A target built mostly of long helices poses an awkward chemical problem. Its oily side chains are strung out among glutamates, aspartates and lysines, so a binder has to cover the hydrophobic patches while leaving each nearby charge with water or a partner. The target here was a transforming acidic coiled-coil-containing protein C-terminal domain-containing protein from Euteleostomi.

Target sequence: MTIEKSEKLVLEETAYEEIERDFQEVLSELSGDKSLEKFRVEYEKLHAVMRKSYDNEKRLMAKCRELNAEIVVNSAKVATALKLSQDDQTTIEIEKAWKMVDSAYDKEQKAKETILALKEEIVNLTKLVEQGSGLSMDQDSK

Starting binder, a 65-residue minibinder with two helices: MRILRLLRKQLPTLRRYEKKLEEAAEESSSSSSPTSDVVSFSLDTLKQYLDILEFFSEEFEEFME

The two are predicted to dock like this:
């Protein structure tokens, strides 16, 4: 049995630094020309989406690592309790362990709800960027 | 012009990370884990960012013409 990429941060810090560096190069060139001010403003808005995505990925992956560690520990407690006996104390420990597993699943559900809310916010931000940059995207072809 | 070349420089880097995200999403699609949900979210966000960046680049190119 192999441990897969359980804690892989998809947008790694070094990858984000590379993206940020490229952004600053473009921003510097756009800032050097007043006729490009509208493009500069929209480019900054676009990059804010990437910064928000990176920050959210960091937070969510850290939470996932914490939840996974919690599950591993509580699963080991269940395994130990099952080996010890069917007495009343062992039954209480098994029930406690299952309660903690259920709590971890509840936290996971809340994380999924947070992800859905962020997806909707990104859609709204994307729409605002398209509207702000839509000098020729006005869609007045009604 | 130099700005258009710099904008195009961003695309290979972002597409490489898009490919890594797609590979990660395929590997985790067989399990319904929080890590899988984060990967799927990051991939959707990056795809939207790439679409908007390409649109921005096209608008800039038209402005320069």
């Amino acid at each position: 049995m192999t441990i897969e990429k359980s804690e892989k941060l998809v947008l790694e810090e070094t990858a984000y630094e590379e993206i940020e560096r490229d952004f600053q190069e473009v921003l510097s060139e756009l800032s050097g020309d007043k006729s490009l001010e509208k493009f500069r403003v929209e480019y900054e808005k676009l990059h804010a989406v990437m910064r928000k995505s990176y920050d959210n990925e960091k937070r969510l992956m850290a939470k996932c690592r914490e939840l996974n560690a919690e599950i591993v520990v509580n699963s080991a407690k269940v395994a130990t309790a099952l080996k010890l006996s069917q007495d009343d104390q062992t039954t209480i420990e098994i029930e406690k362990a299952w309660k903690m597993v259920d709590s971890a699943y509840d936290k996971e559900q809340k994380a999924k709800e947070t992800i859905l809310a962020l997806k909707e916010e990104i859609v709204n931000l994307t729409k605002l960027v398209e509207q702000g940059s839509g000098l020729s995207m006005d869609q007045d072809s009604k | 012009m130099r700005i258009l070349r710099l904008l195009r420089k961003q695309l290979p880097t972002l597409r490489r990370y898009e490919k890594k995200l797609e590979e990660a999403a395929e590997e985790s699609s067989s399990s319904s884990s929080p890590t899988s949900d984060v990967v799927s979210f990051s991939l959707d966000t990056l795809k939207q960012y790439l679409d908007i960046l390409e649109f921005f680049s096209e608008e800039f190119e038209e402005f320069m013409e």

Every structure and every change in binding described below was computed, and none was measured. Each variant was made from the best design so far and compared with it, and mutations always refer to the binder.

In the Y49R variant, predicted recognition of the target was far poorer than in the starting design. Tyr49, on the binder's second helix, had rested against the target's Leu46 and Met50. With arginine there, the complex could not be modelled reliably. The likely cause was the exchange of an aromatic ring for a charge that is costly to bury among hydrophobic neighbours.

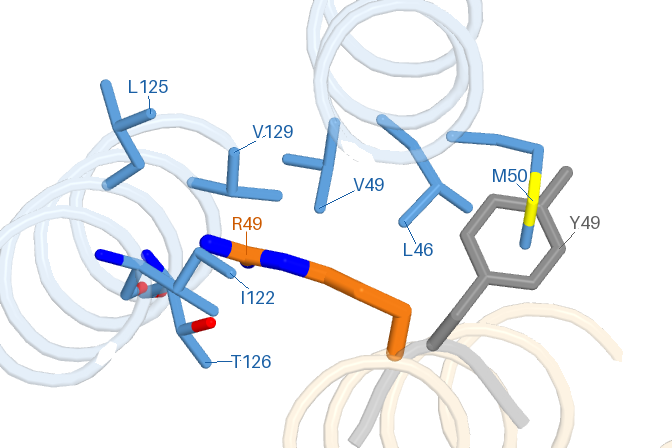
Y49R laid onto the earlier pose, with the old side chain in gray, the new one in orange and target residues, including Leu46, Met50 and Ile122, in blue. Dashes in these pictures mark polar contacts in a single prediction; the description keeps to bonds found in a majority of the models.

The I3Q/Y17R/D44S/L53A variant showed sharply reduced predicted binding, with no dependable placement on the target. Binder Ile3 had touched target Glu29 and Leu30, while binder Tyr17 and Leu53 had met target Leu11 and Leu46, respectively. Binder Asp44 had formed a salt bridge with target Lys119. Hydrophobic surface and a charge partner were removed together, so no single mutation could be blamed.

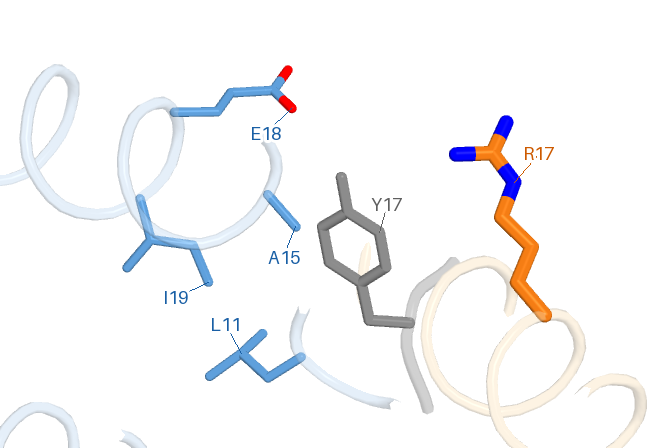
Y17R laid onto the earlier pose, near target Leu11, Ala15, Glu18 and Ile19.

Introducing I3M/L7F/F41E/L53W brought a steep decline in predicted binding and left the binder's position uncertain. Its Phe41 had lain against target Ile115, Lys119 and Ile122, a largely greasy patch that may suit glutamate poorly despite the lysine. The other mutations reshaped side chains that had met target Val26, Glu29, Leu30, Tyr43 and Leu46, so poor fit was another possibility.

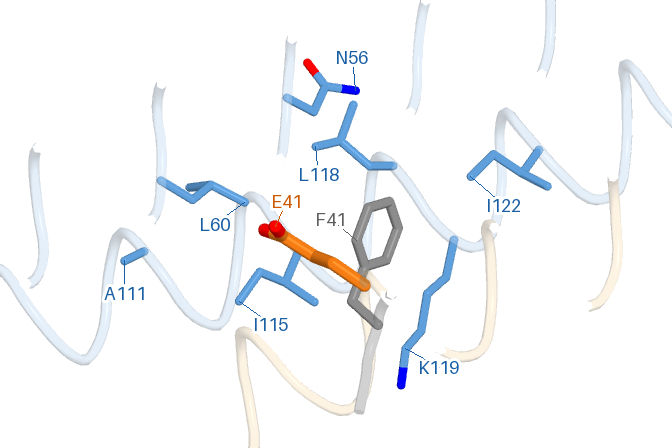
F41E overlaid on the earlier pose, with target Ile115, Leu118, Lys119 and Ile122.

For F41H/L46A/L53P/F63K, the computed verdict was much worse binding, and no convincing complex emerged. Besides replacing Phe41, this set removed binder Phe63 from target Leu36 and Phe39, and shortened binder Leu46, which had only grazed target Met50. Proline at binder position 53, facing the target's own Leu46, could also have disrupted the helix, since it cannot donate a backbone hydrogen bond.

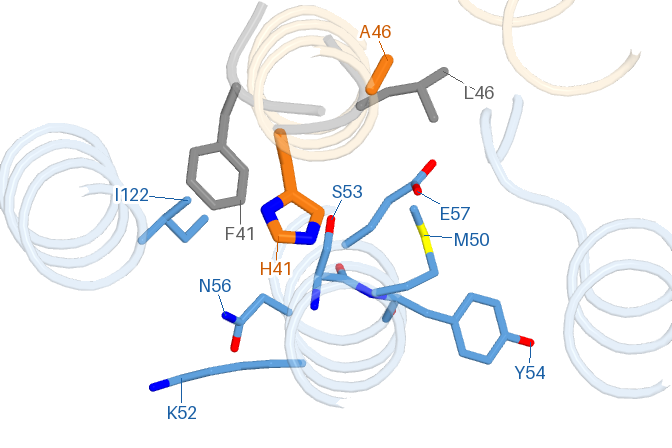
F41H and L46A overlaid on the earlier pose, with target Met50, Ser53, Glu57 and Ile122.

The E59Y mutation was predicted to underperform the starting design. Glu59, late in the binder's second helix, had made only glancing contact with target Phe39, yet the tyrosine variant could not be placed with confidence. So faint a starting contact did little to explain the loss.

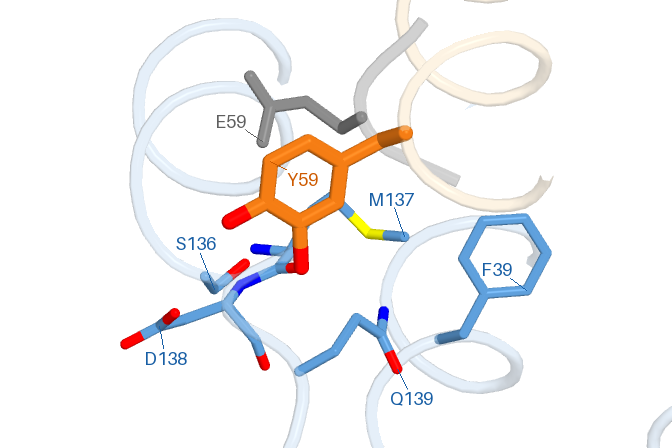
E59Y with target Phe39, Ser136 and Met137.

Following L14I, the complex showed impaired predicted binding and an uncertain arrangement. Leu14, on the binder's first helix, had leaned on target Ile19. Isoleucine has the same size and similar greasiness but branches closer to the backbone, which suggested that shape mattered at this contact.

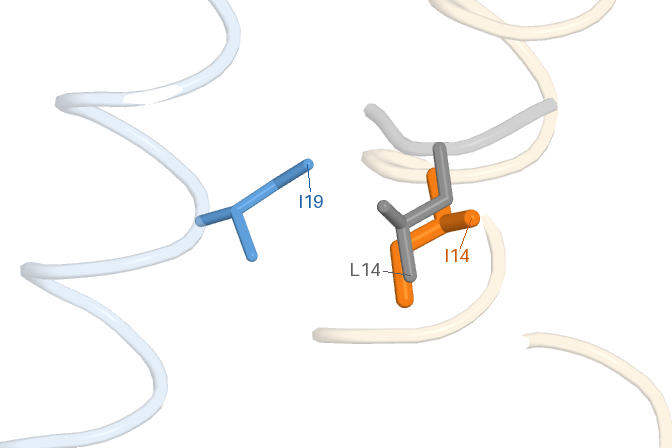
L14I beside target Ile19.

In the S40E variant, predicted recognition was about equal to that of the starting design. Neither serine nor glutamate at this second-helix position held a lasting contact. Elsewhere, binder Tyr17 reached target Ile19 and binder Ser42 gained a hydrogen bond to target Glu57, but without a net benefit the mutation was not kept.

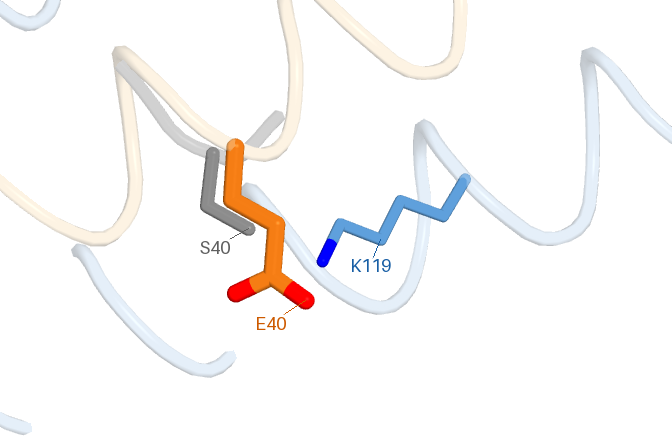
S40E near target Lys119.

The T13M variant showed greatly reduced binding in the prediction, and its pose was unresolved. Thr13, on the binder's first helix, had sat against target Glu18 and Ile19. Methionine is longer and has no hydroxyl, so it may have fitted badly beside this partly acidic surface.

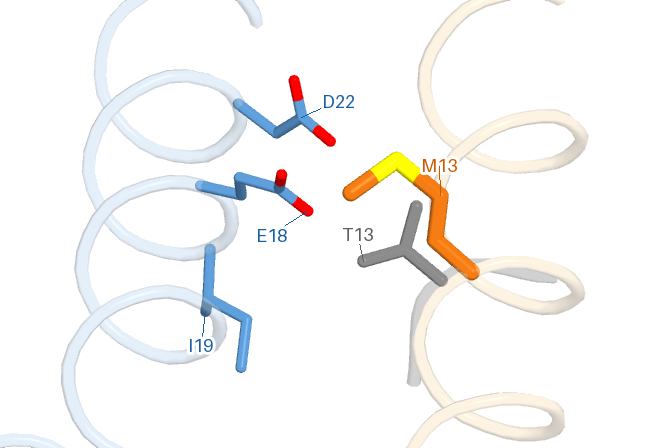
T13M with target Glu18, Ile19 and Asp22.

Introducing P12G gave an improvement in predicted binding, and this became the best design so far. Neither residue at this first-helix position steadily touched the target. Next door, however, binder Thr13 gained a hydrogen bond to target Asp22. Binder Ser42 also bonded to target Glu57 and binder Asp44 settled against target Lys119, while binder Leu7 and Val38 lost touch with target Tyr43 and Leu60, respectively. Glycine is itself a poor helix former, so the benefit plausibly came from relieving proline's constraint on the backbone.

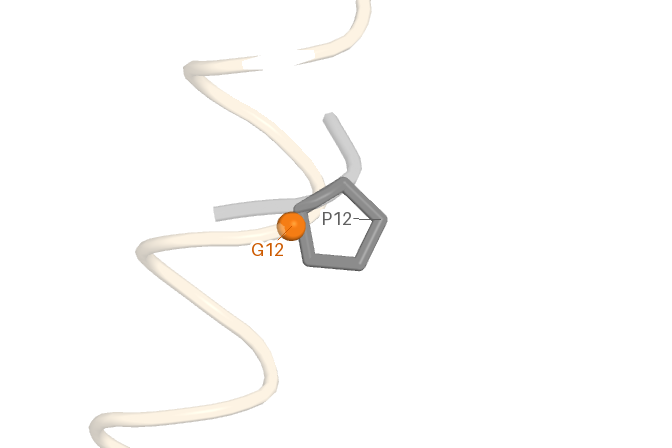
P12G, with no target residue close enough to be drawn.

With L6F in the binder, the predicted verdict was worse binding than with P12G alone. Leu6 on the first helix had covered target Glu25 and Val26, whereas phenylalanine lay against Glu25 and Glu29. Trading a hydrophobic partner for an acidic one was probably a poor bargain for the ring. Binder Asp44 also lost its snug fit against target Lys119.

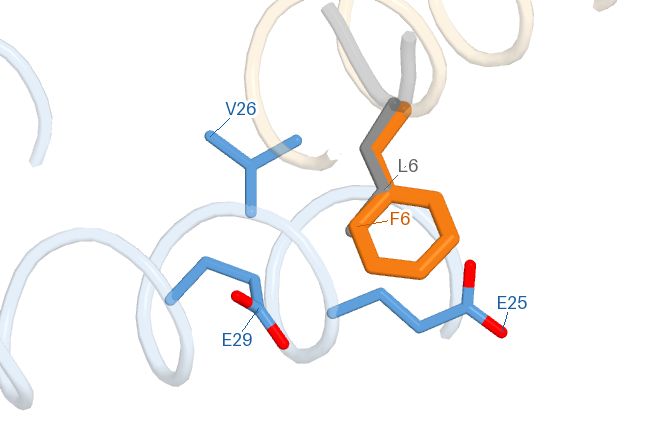
L6F with target Glu25, Val26 and Glu29.

The F41V mutation roughly matched the best design so far in predicted binding and was not carried forward. Phenylalanine had contacted target Ile115 and Lys119, and valine retained only the lysine. Apparently the aromatic ring was dispensable when a smaller hydrophobic side chain took its place.

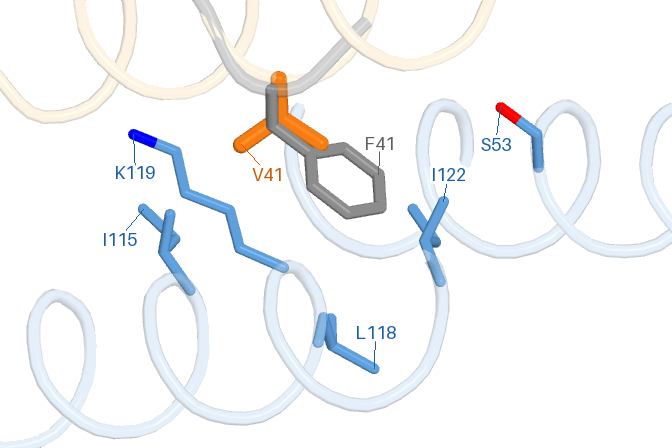
F41V with target Ile115, Leu118, Lys119 and Ile122.

Following E62W, predicted binding was essentially unchanged, and the mutation was set aside. Near the end of the binder's second helix, neither glutamate nor tryptophan engaged the target consistently. A large ring presumably offered little without a surface to bury it against.

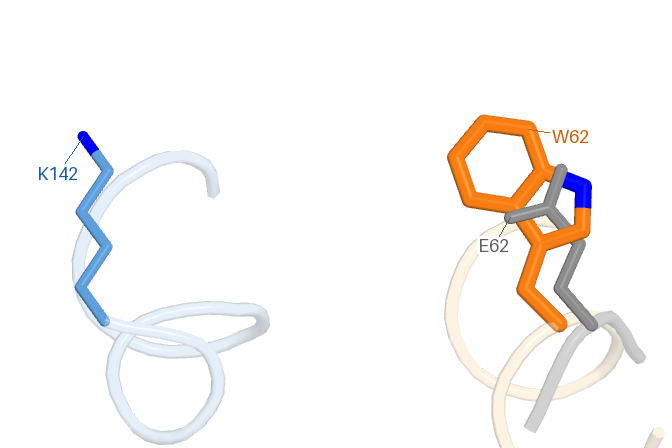
E62W near target Lys142.

In the V38P/T45V/F56I/E62R variant, predicted recognition was far poorer than in the best design so far, with no trustworthy binding geometry. Binder Val38 had met target Met61 and Ile115, binder Thr45 had met target Ile122, and binder Phe56 had spanned target Phe39 and Tyr43. Position 62 had lacked a regular partner. A proline within the helix, a missing hydroxyl or a lost ring could each have contributed.

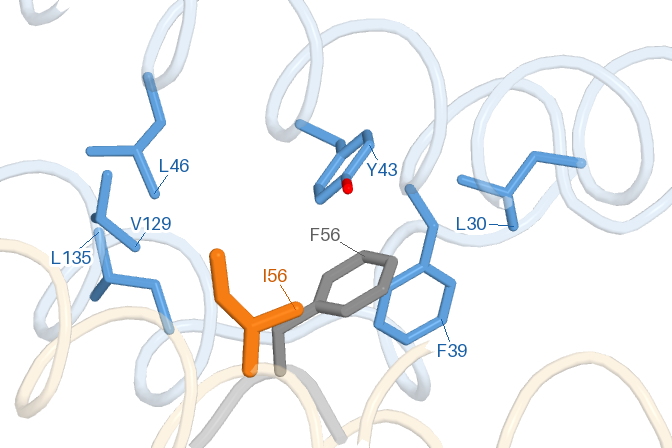
F56I with target Phe39, Tyr43, Leu46 and Val129.

The R2N/L6S/L14F/S40T variant showed much weaker predicted binding and could not be positioned reliably. It removed the charge behind binder Arg2's salt bridge to target Glu29, put a small polar residue where leucine had covered target Glu25 and Val26, and enlarged the side chain facing target Ile19. Binder Ser40 had no persistent contact, making the first-helix mutations the likelier culprits, though none was isolated.

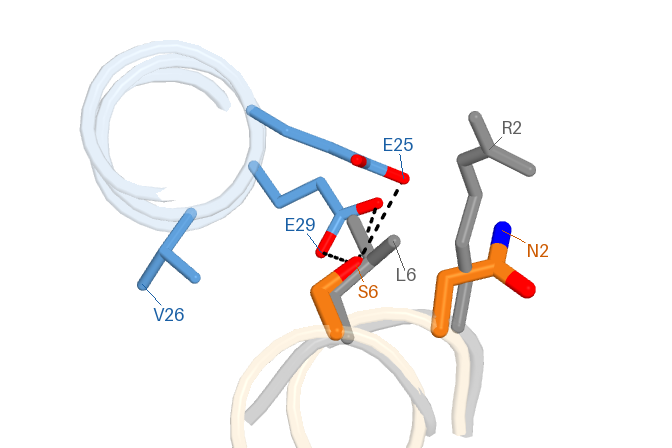
L6S and R2N with target Glu25, Val26 and Glu29.

Introducing L7M/L21G/E59F/M64V produced a decline in predicted binding. Binder Met7 kept target Val26 and added Phe39, while binder Phe59 lay against target Leu135 and Met137. However, binder Leu21 had covered target Val10 and Leu11, and glycine merely brushed Val10. Valine at position 64 gave up a faint contact with target Leu36. Binder Asp44 also lost its salt bridge to target Lys119, and binder Phe63 left target Phe39. The losses seemed to outweigh the new hydrophobic contacts.

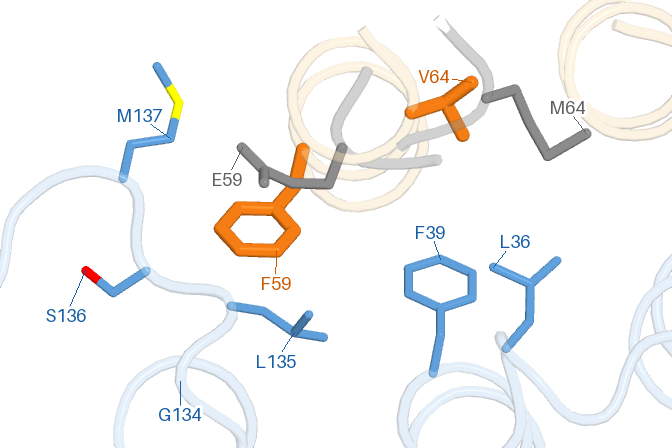
E59F and M64V with target Leu36, Phe39, Leu135 and Met137.

For P34L, the computed verdict was improved binding, and it joined P12G in the best design so far. Near the start of the binder's second helix, proline had touched target Glu108. Leucine kept that contact and extended to target Cys64 and Ala111, probably filling a nonpolar space more fully. Binder Val38, Thr45 and Phe55 also picked up target Leu60, Ser53 and Ser136, respectively. The gain came even though binder Asp37 lost its salt bridge to target Lys112 and binder Asp44 no longer nestled against target Lys119.

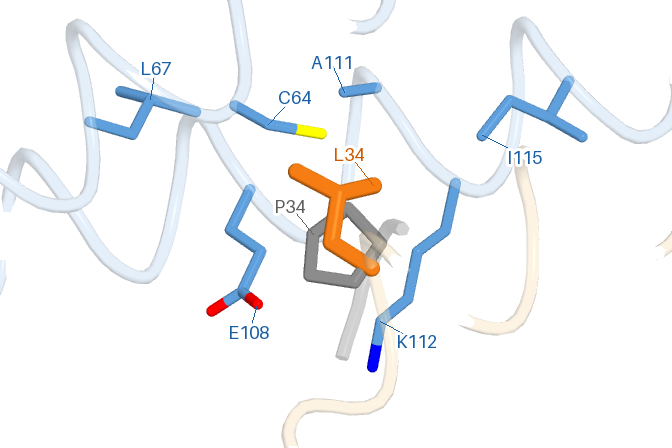
P34L with target Cys64, Leu67, Glu108 and Ala111.

The T13S mutation was predicted to underperform the P12G/P34L design. Threonine had rested on target Glu18 and hydrogen-bonded to Asp22, whereas serine stayed against Glu18 and moved its hydrogen bond there. Binder Tyr17 lost its own bond to that glutamate, and binder Tyr49 lost both bonding and packing with target His47. Threonine's methyl group may have helped aim the hydroxyl, in a spot that had also suited methionine poorly.

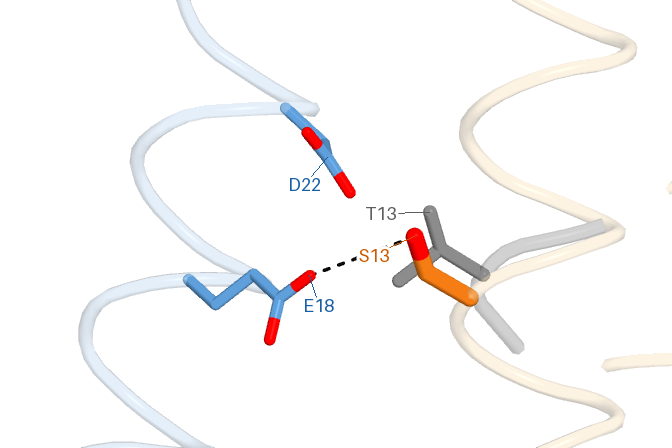
T13S with target Glu18 and Asp22.

Following F60L, the modelled complex showed about the same binding, so the best design so far stood. Leucine touched target Leu36 and Phe39 just as phenylalanine had, suggesting that this second-helix contact did not depend on an aromatic ring.

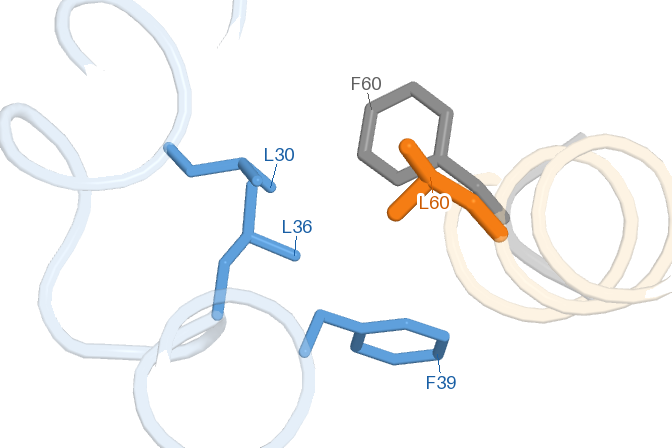
F60L with target Leu30, Leu36 and Phe39.

In the F41L/S42A/E59N/F60L variant, predicted recognition was improved over the best design so far, and the whole set was kept. Binder Phe41 had by then been touching target Ser53, Asn56, Leu118, Lys119 and Ile122. Leucine retained Leu118 and Lys119 and exchanged the rest for Glu57 and Ile115. Binder Ala42 pressed against target Glu57, which serine had only skimmed. Binder Asn59 drew back from target Leu135, and binder Leu60 preserved the contacts with target Leu36 and Phe39.

Farther afield, binder Leu6, Leu34 and Ile52 gained target Glu29, Lys112 and Met137, respectively, while binder Thr45 and Phe63 lost packing against target Ser53 and Leu36. Leucine's fit and alanine's preference for helices may have helped, but the credit could not be assigned. Only F60L had been tried alone, with little effect.

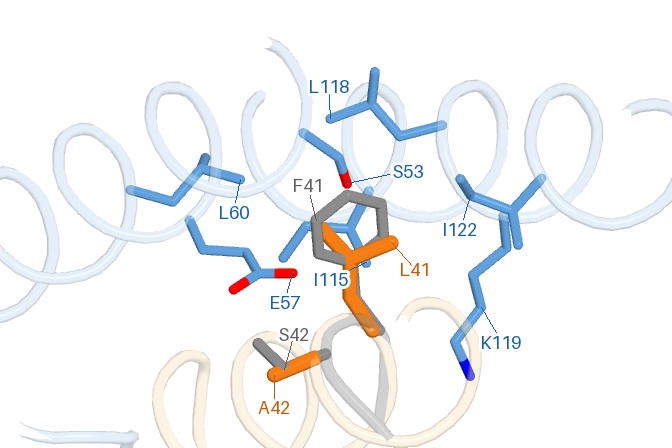
F41L and S42A with target Glu57, Ile115, Leu118 and Lys119.

The best design overall carried P12G/P34L/F41L/S42A/E59N/F60L. It was predicted to bind far better than the starting design, and its interface was modelled with confidence.

Final sequence: MRILRLLRKQLGTLRRYEKKLEEAAEESSSSSSLTSDVVSLALDTLKQYLDILEFFSENLEEFME

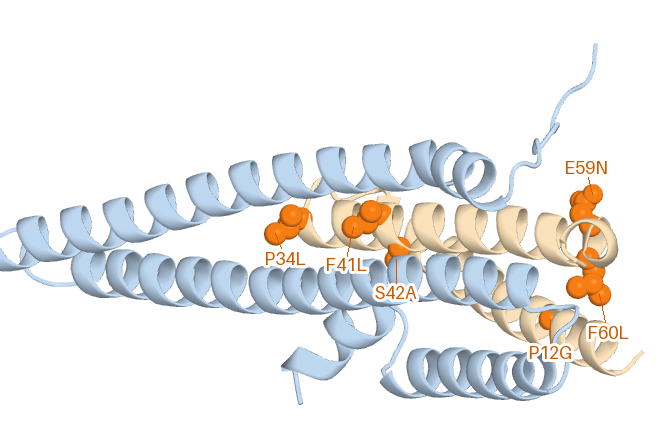
The whole final complex, with the target in pale blue, the binder in pale orange and the side chains that differ from the start as orange spheres.

Along the binder's first helix, the predictions favored hydrophobic residues bordered by partners for the target's acids. Binder Arg2, Lys9 and Arg16 formed salt bridges along the target's Glu29, Glu25, Asp22 and Glu18, while binder Ile3, Leu6, Leu7 and Leu14 covered target Leu30, Val26 and Ile19. Fit appeared exacting here: leucine was preferred to phenylalanine at position 6 and to isoleucine at 14, and threonine to both methionine and serine at 13. At position 12, outside the interface, glycine was preferred to proline.

Along the second helix, the predictions favored a long, mostly hydrophobic face. Binder Leu34 reached target Cys64 and Ala111, binder Tyr49 covered target Leu46 and Met50, and binder Phe56, Leu60 and Phe63 gathered around target Phe39. Binder Asp44 supplied a negative charge for target Lys119. Positions 41 and 60 accepted hydrophobic side chains smaller than phenylalanine.

The predictions argued against arginine at binder position 49 and gave no reason to add aromatic bulk at 59 or 62. Prolines within the second helix and charges in place of other hydrophobic contacts also looked best avoided, although that evidence came only from variants with several mutations at once.